# A minibinder against a DUF1161 domain protein

## The starting design

The target was a DUF1161 domain-containing protein from Pseudomonadota, possibly a single domain of it, and the binder had 78 residues. All structures and binding effects described here were inferred by computation, not observed in experiments.

Target: MTSILMALLIGSAGPAFAQDQLRETALQMQAGQQFAEKLIQNALPIGKTGDFQLALKEGKNWECLVRIKNGAGYGTTVTADAESPERACVKAVLALNKEKAL

Starting design: MKKLIKKFFKEIEEKKPSEEEIAEMILEMSGGSKEVVREMVNAASEVINESAEENEDDEISDAEFKGLATLYSVLKAA

The binder lay against two target helices. On its fourth helix, Phe65, Leu68, Ala69 and Tyr72 covered a largely nonpolar strip including target Phe35, Leu39, Val90, Val93 and Leu94, while Lys76 rested on target Asn42. From its third helix, Ser45 hydrogen-bonded to target Asn97 and Ile48 met target Leu94. Binder Glu53, Asp58 and Asp62 formed salt bridges with target Lys98, Lys91 and Arg87, respectively.

Each step was compared with the best design so far. Below, residues belong to the binder unless marked as the target's.

## The nonpolar strip and its charged rim

The first step put histidine in place of Leu68, arginine in place of Tyr72 and glutamate in place of Leu75. Leu68 had touched target Leu94, Tyr72 target Leu39, Asn42, Ala43 and Val93, and Leu75 had grazed target Asn42. Computed binding fell sharply. No reliable pose emerged, probably because polar groups suit this greasy surface poorly.

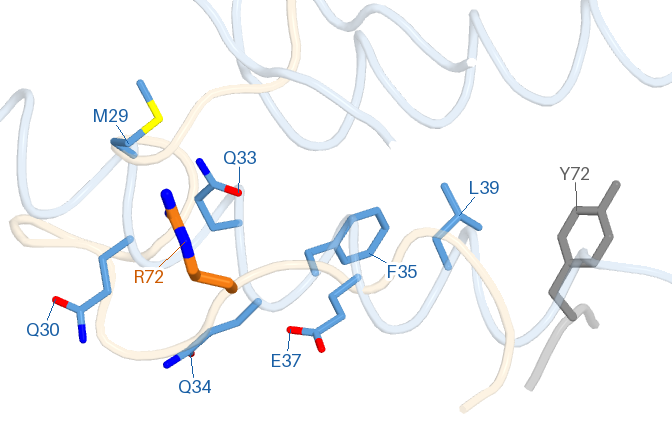
Arginine in place of Tyr72, overlaid on the earlier pose near target Phe35 and Leu39, with the old side chain gray, the new one orange and target residues blue. Only one of the repeated predictions is pictured each time, with dashes for its possible hydrogen bonds; some don't hold up in repeat predictions, and the text doesn't count them.

Next came alanine in place of Asn42, tyrosine in place of Glu53 and aspartate in place of Glu59. Of these, only Glu53 had a firm partner, target Lys98. The calculation disfavored the set. Asp59 paired with target Lys91, but apparently did not compensate for the lost Lys98 bridge and Phe65's lost contact with target Phe35.

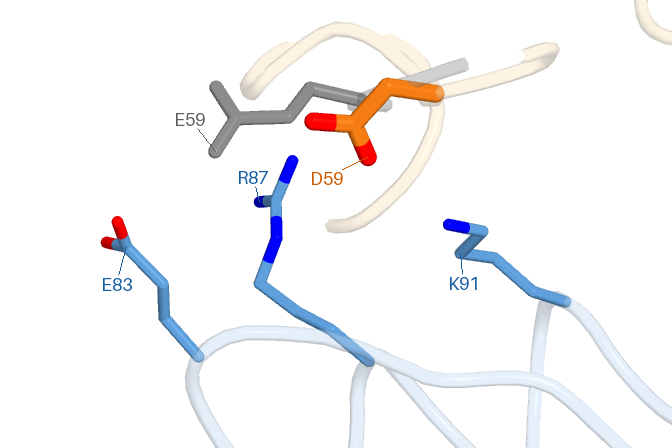
Aspartate in place of Glu59, with target Glu83, Arg87 and Lys91.

Glutamine in place of Asn49, which had brushed target Leu94 and Lys98, was tried with valine in place of Phe65 and leucine in place of Tyr72. Phe65 had covered target Phe35, Glu86, Arg87 and Val90. The edits were predicted to be harmless, though not adopted. Val65 kept the same partners, suggesting that a ring was unnecessary, while Leu72 retained only target Ala43.

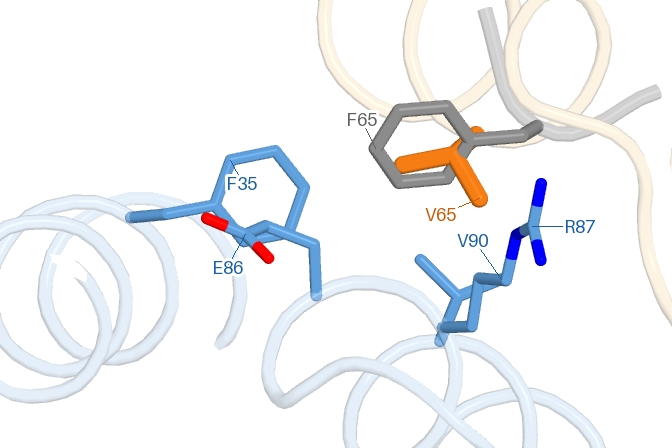
Valine in place of Phe65, with target Phe35, Glu86, Arg87 and Val90.

The following step introduced arginine in place of Phe65 and tryptophan in place of Ile60, a loop residue that touched target Val90 and hydrogen-bonded through its backbone to target Arg87. The pair was strongly disfavored, and the binder found no dependable position. Tryptophan may have crowded the site, and arginine may have been repelled by target Arg87.

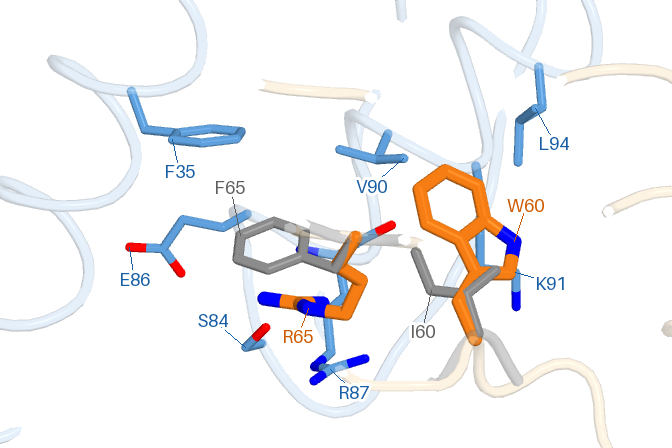
Arginine in place of Phe65 and tryptophan in place of Ile60, overlaid on the earlier pose near target Phe35, Arg87 and Val90.

Glutamate in place of Asp58, the partner of target Lys91, accompanied tyrosine in place of Ser73, which had skimmed target Asn42. Computed binding went down. Tyr73 gained nothing and Glu58 scarcely reached the lysine, so the longer acid perhaps misplaced its charge.

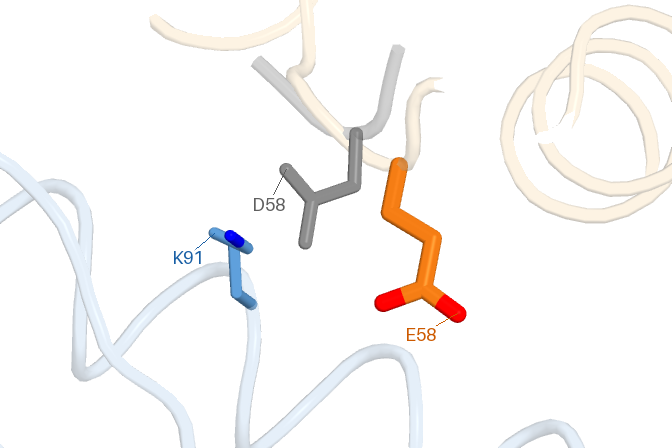
Glutamate in place of Asp58, with target Lys91.

Tyrosine in place of Glu53, the partner of target Lys98, was then paired with phenylalanine in place of Leu75, on the fringe of target Asn42. This was predicted to be very harmful, leaving the pose uncertain. Losing the bridge may have contributed, but the earlier contacts did not explain so large a drop.

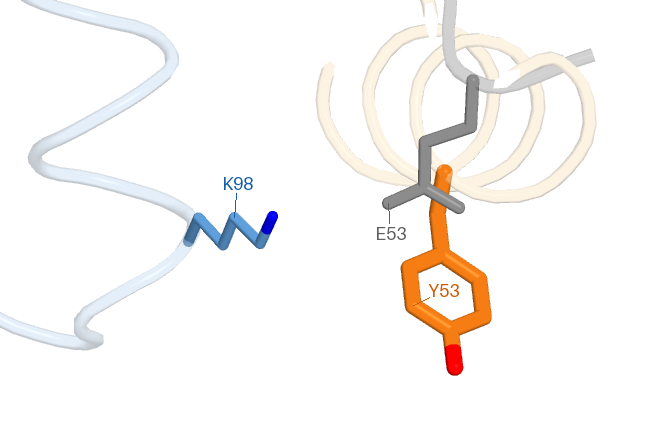
Tyrosine in place of Glu53, with target Lys98.

Another step put phenylalanine in place of Glu53 and asparagine in place of Ser61, which had grazed target Arg87. The calculation disfavored it. Phe53 found no lasting partner, and Ile60 lost its hydrogen bond to target Arg87. Like tyrosine, phenylalanine seemed a poor substitute for an acid facing lysine.

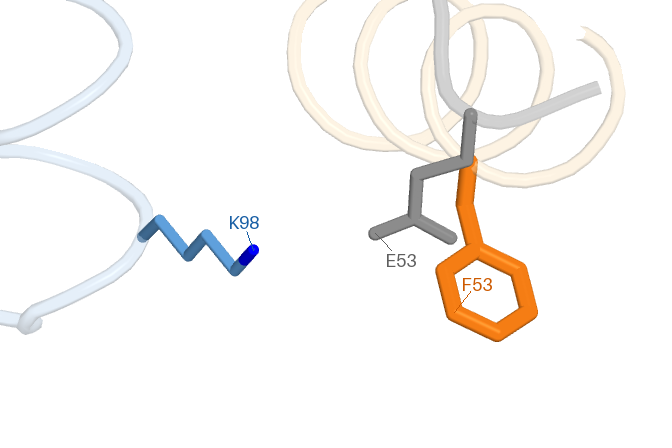
Phenylalanine in place of Glu53, with target Lys98.

## The fourth helix and its neighbors

Glutamine in place of Asn49 and valine in place of Phe65 returned, now with arginine in place of Lys76, which had leaned on target Asn42. Computed binding went up, and all three edits were carried forward. Gln49 packed against target Lys98, although Glu53's bridge lapsed, and Val65 held target Phe35, Arg87 and Val90. Arg76 hydrogen-bonded to the backbone of target Leu44, and Glu19 paired with target Lys38. Arginine's several hydrogen-bond donors may have helped, but similar bonds had appeared in the earlier neutral variant, so the cause remained uncertain.

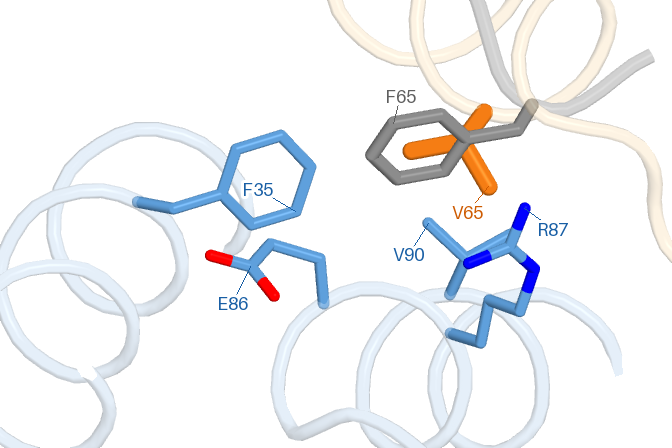
Valine in place of Phe65, with target Phe35, Glu86, Arg87 and Val90.

Histidine in place of Asn42, which had skimmed target Asn97, came with lysine in place of Ala69, which sat on target Phe35. The edits were predicted to be harmful. Lys69 approached target Lys38, whose bridge to Glu19 disappeared, pointing to repulsion between like charges.

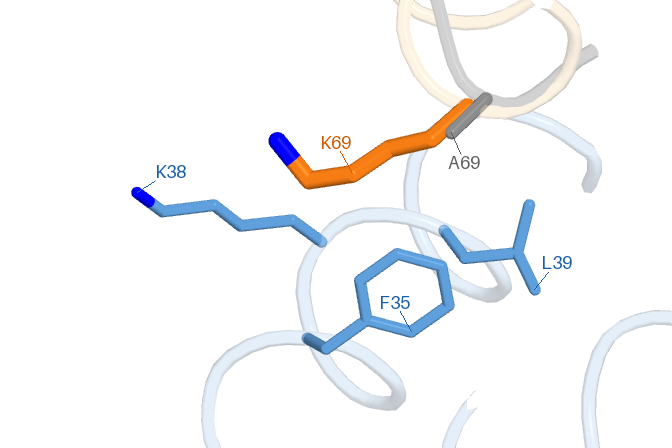
Lysine in place of Ala69, with target Phe35, Lys38 and Leu39.

The next step used valine in place of both Ile48 and Ile60, which had packed against target Leu94 and Lys91, respectively. Computed binding held steady, and the isoleucines stayed. Both valines kept those contacts, so slightly smaller branched side chains seemed sufficient.

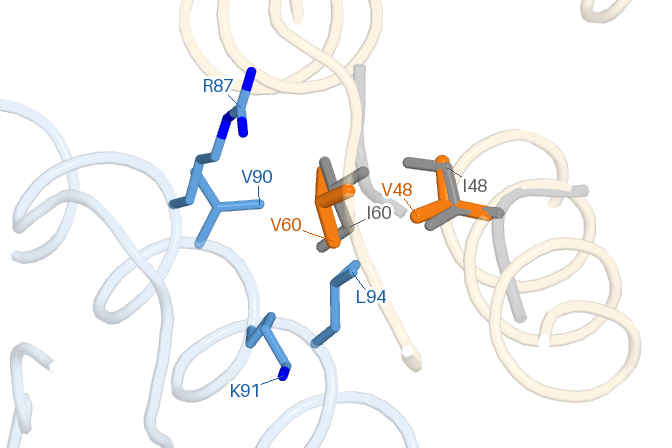
Valine in place of Ile48 and Ile60, with target Arg87, Val90, Lys91 and Leu94.

Methionine in place of Ser45, hydrogen-bonded to target Asn97, was combined with leucine in place of Tyr72, then touching target Asn42, Ala43 and Val93. The calculation favored the pair, and both were kept. Met45 lay across target Leu94 and Asn97, plausibly burying more nonpolar surface. Leu72 held target Asn42 and Ala43, and Arg76 added a bond to the backbone of target Gln41.

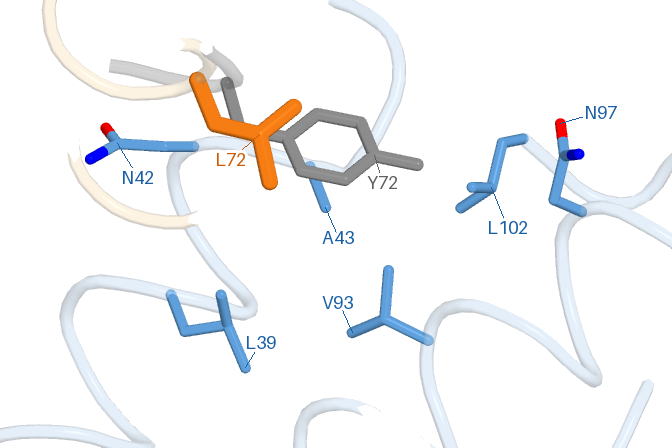
Leucine in place of Tyr72, with target Leu39, Asn42, Ala43 and Val93.

Phenylalanine in place of Val65, beside target Phe35 and Val90, was tested with alanine in place of Leu72, beside target Asn42 and Ala43. Computed binding dropped steeply, with no settled pose. Since the starting design had accommodated Phe65, a gap left by alanine was the likelier cause.

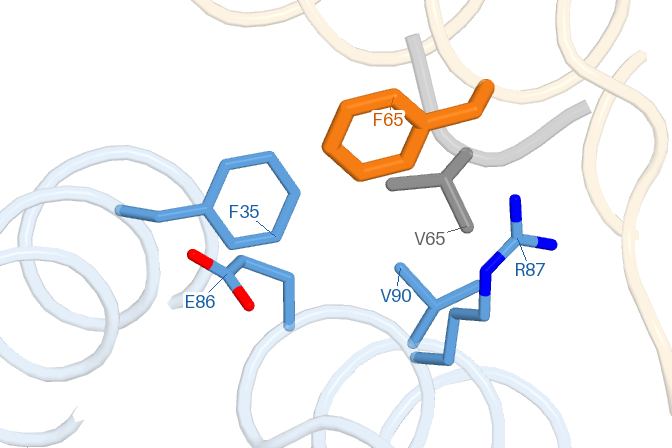
Phenylalanine in place of Val65, with target Phe35, Glu86, Arg87 and Val90.

## The third helix, the loop and the strip

Methionine in place of Ala52, which had no regular partner, came with threonine in place of Asp58, still bridged to target Lys91. The edits were predicted to be helpful and joined the best design so far. Thr58 made no lasting contact, while Met52 packed against target Lys91. Covering the lysine's hydrocarbon stem may have outweighed an exposed salt bridge.

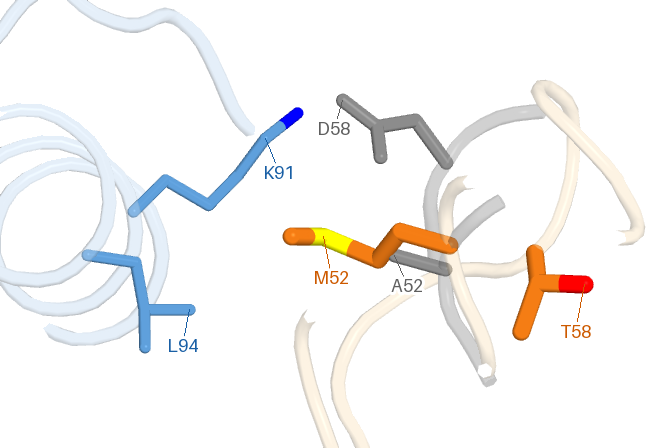
Methionine in place of Ala52 and threonine in place of Asp58, with target Lys91 and Leu94.

Threonine in place of Met45, phenylalanine in place of Ile48 and isoleucine in place of Arg76 followed. Met45 had spanned target Leu94, Asn97 and Leu102, Ile48 had touched target Leu94, and Arg76 had bonded to the target backbone. The set was heavily disfavored and gave no trustworthy pose. Lost reach, crowding and missing hydrogen bonds could each have contributed.

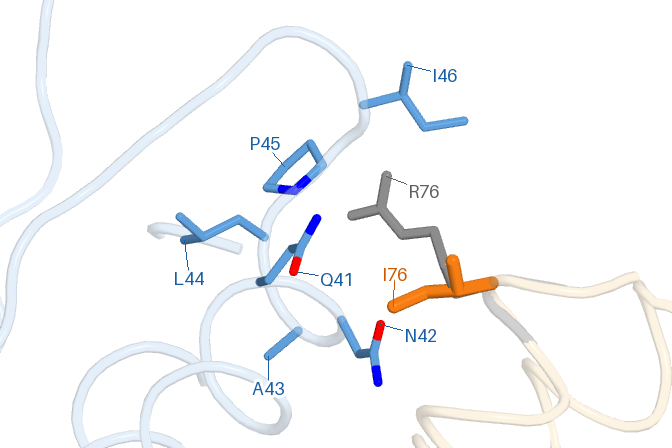
Isoleucine in place of Arg76, overlaid on the earlier pose near target Gln41, Asn42 and Leu44.

A further step put asparagine in place of Gln49, lysine in place of Glu59 and leucine in place of Ile60. Gln49 had brushed target Leu94 and Lys98, Glu59 had rested on target Arg87, and Ile60 on target Val90 and Lys91. Computed binding was essentially unchanged, and none was retained. Lys59 paired with target Glu83 and Leu60 kept the backbone bond to target Arg87, but both methionines lost contacts, perhaps cancelling any gain.

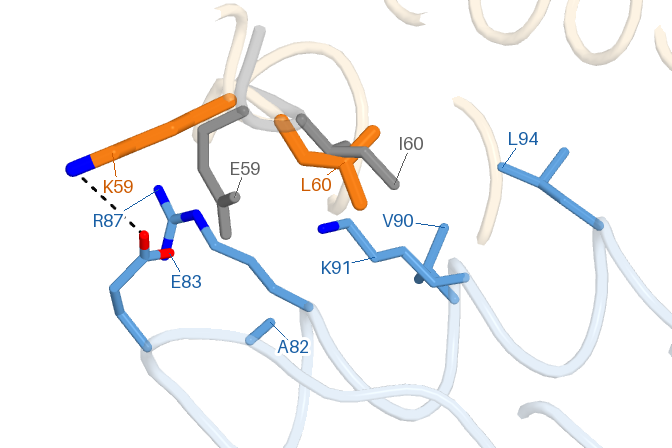
Leucine in place of Ile60 and lysine in place of Glu59, with target Glu83, Arg87, Val90 and Lys91.

Lysine in place of Met45, isoleucine in place of Val65 and serine in place of Arg76 altered the residues facing target Leu102, Phe35 and Leu44, respectively. The combination was predicted to be severely harmful. All three contacts vanished. Lys45 bonded to the backbone of target Ala43 and Ser76 met target Lys38, suggesting a shifted, poorer fit.

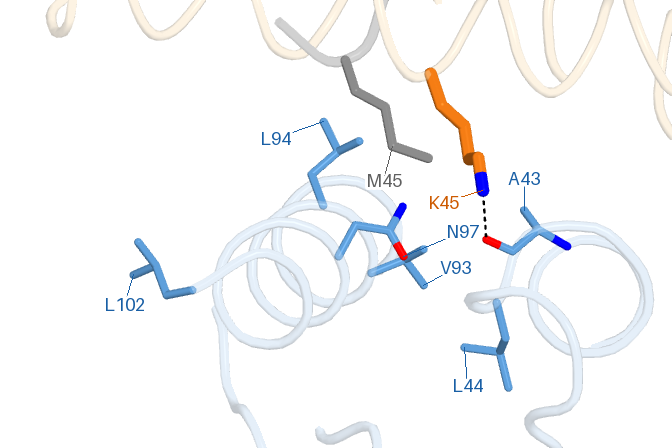
Lysine in place of Met45, with target Ala43, Leu94, Asn97 and Leu102.

Methionine in place of Ile48, on target Leu94, was paired with leucine in place of Val65, on target Phe35, Arg87 and Val90. The calculation was indifferent, and neither was adopted. Met48 kept its partner, while Leu65 exchanged target Phe35 for Glu86. Both sites appeared to tolerate similar nonpolar side chains.

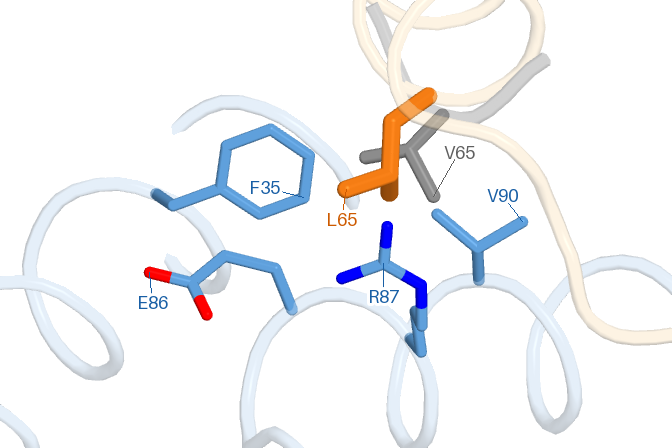
Leucine in place of Val65, with target Phe35, Glu86, Arg87 and Val90.

Tyrosine in place of Ile60 and methionine in place of Arg76 altered the residues hydrogen-bonded to target Arg87 and to target Gln41 and Leu44, respectively. Computed binding plunged, and no convincing pose remained. The ring may have been too bulky, and methionine could not donate arginine's hydrogen bonds.

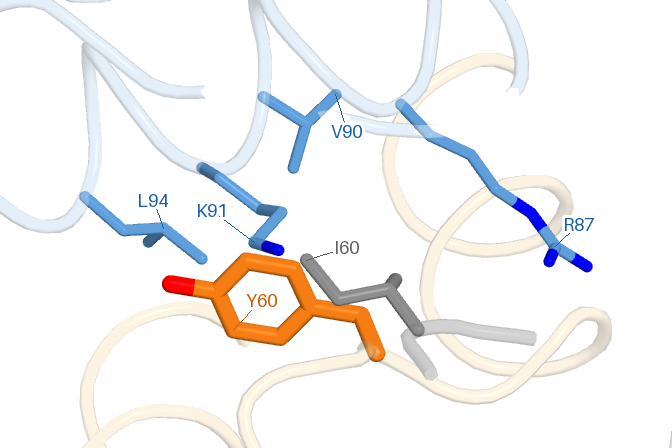
Tyrosine in place of Ile60, with target Arg87, Val90, Lys91 and Leu94.

Valine in place of Met45, which had reached target Asn97 and Leu102, came with tryptophan in place of Leu68, which only grazed target Val90 and Leu94. The calculation strongly disfavored them. Trp68 spread over target Leu39, Val90, Val93 and Leu94, but Val45 kept only target Leu94, and Met52 left target Lys91. The large ring may have propped the surfaces apart.

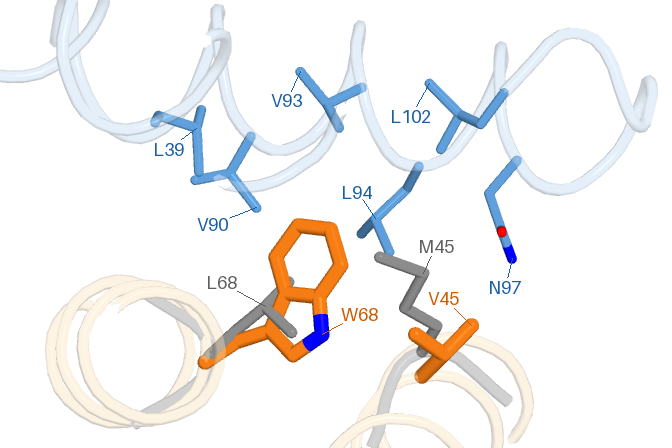
Tryptophan in place of Leu68 and valine in place of Met45, with target Leu39, Val90, Val93, Leu94 and Leu102.

## The interface as a whole

The best design overall carried Met45, Gln49, Met52, Thr58, Val65, Leu72 and Arg76. It was predicted to bind far better than the start, with a confidently modelled interface.

Final design: MKKLIKKFFKEIEEKKPSEEEIAEMILEMSGGSKEVVREMVNAAMEVIQESMEENEDTEISDAEVKGLATLLSVLRAA

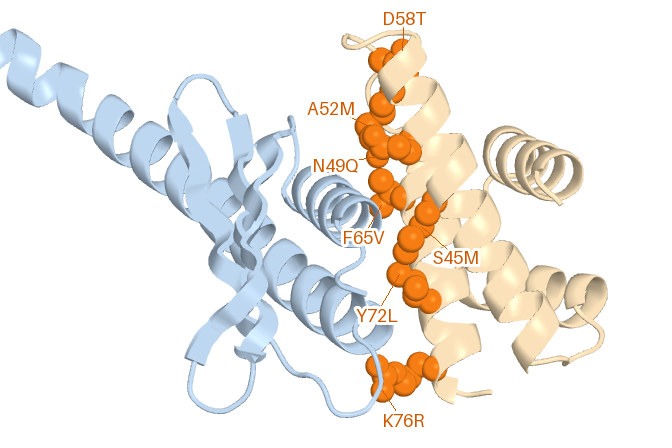
The final complex, with the target pale blue, the binder pale orange and side chains that differ from the start as orange spheres.

Because edits came in groups, preferences at single positions remained inferences. The predictions favored flexible methionines at 45, over target Leu94, Asn97 and Leu102, and at 52, against target Lys91. They favored moderate aliphatic side chains at 48, 60, 65 and 72, facing target Leu94, Val90, Phe35 and Ala43, respectively, with alanine retained at 69. Polar anchors completed the interface: Arg76 to the backbone of target Gln41 and Leu44, Glu53 to target Lys98, and Asp62 and the backbone of Ile60 to target Arg87.

The predictions argued against positive charge on the nonpolar strip or beside target Lys38, aromatic rings at 48, 53, 60 and 68, alanine at 72, and giving up methionine at 45 or arginine at 76.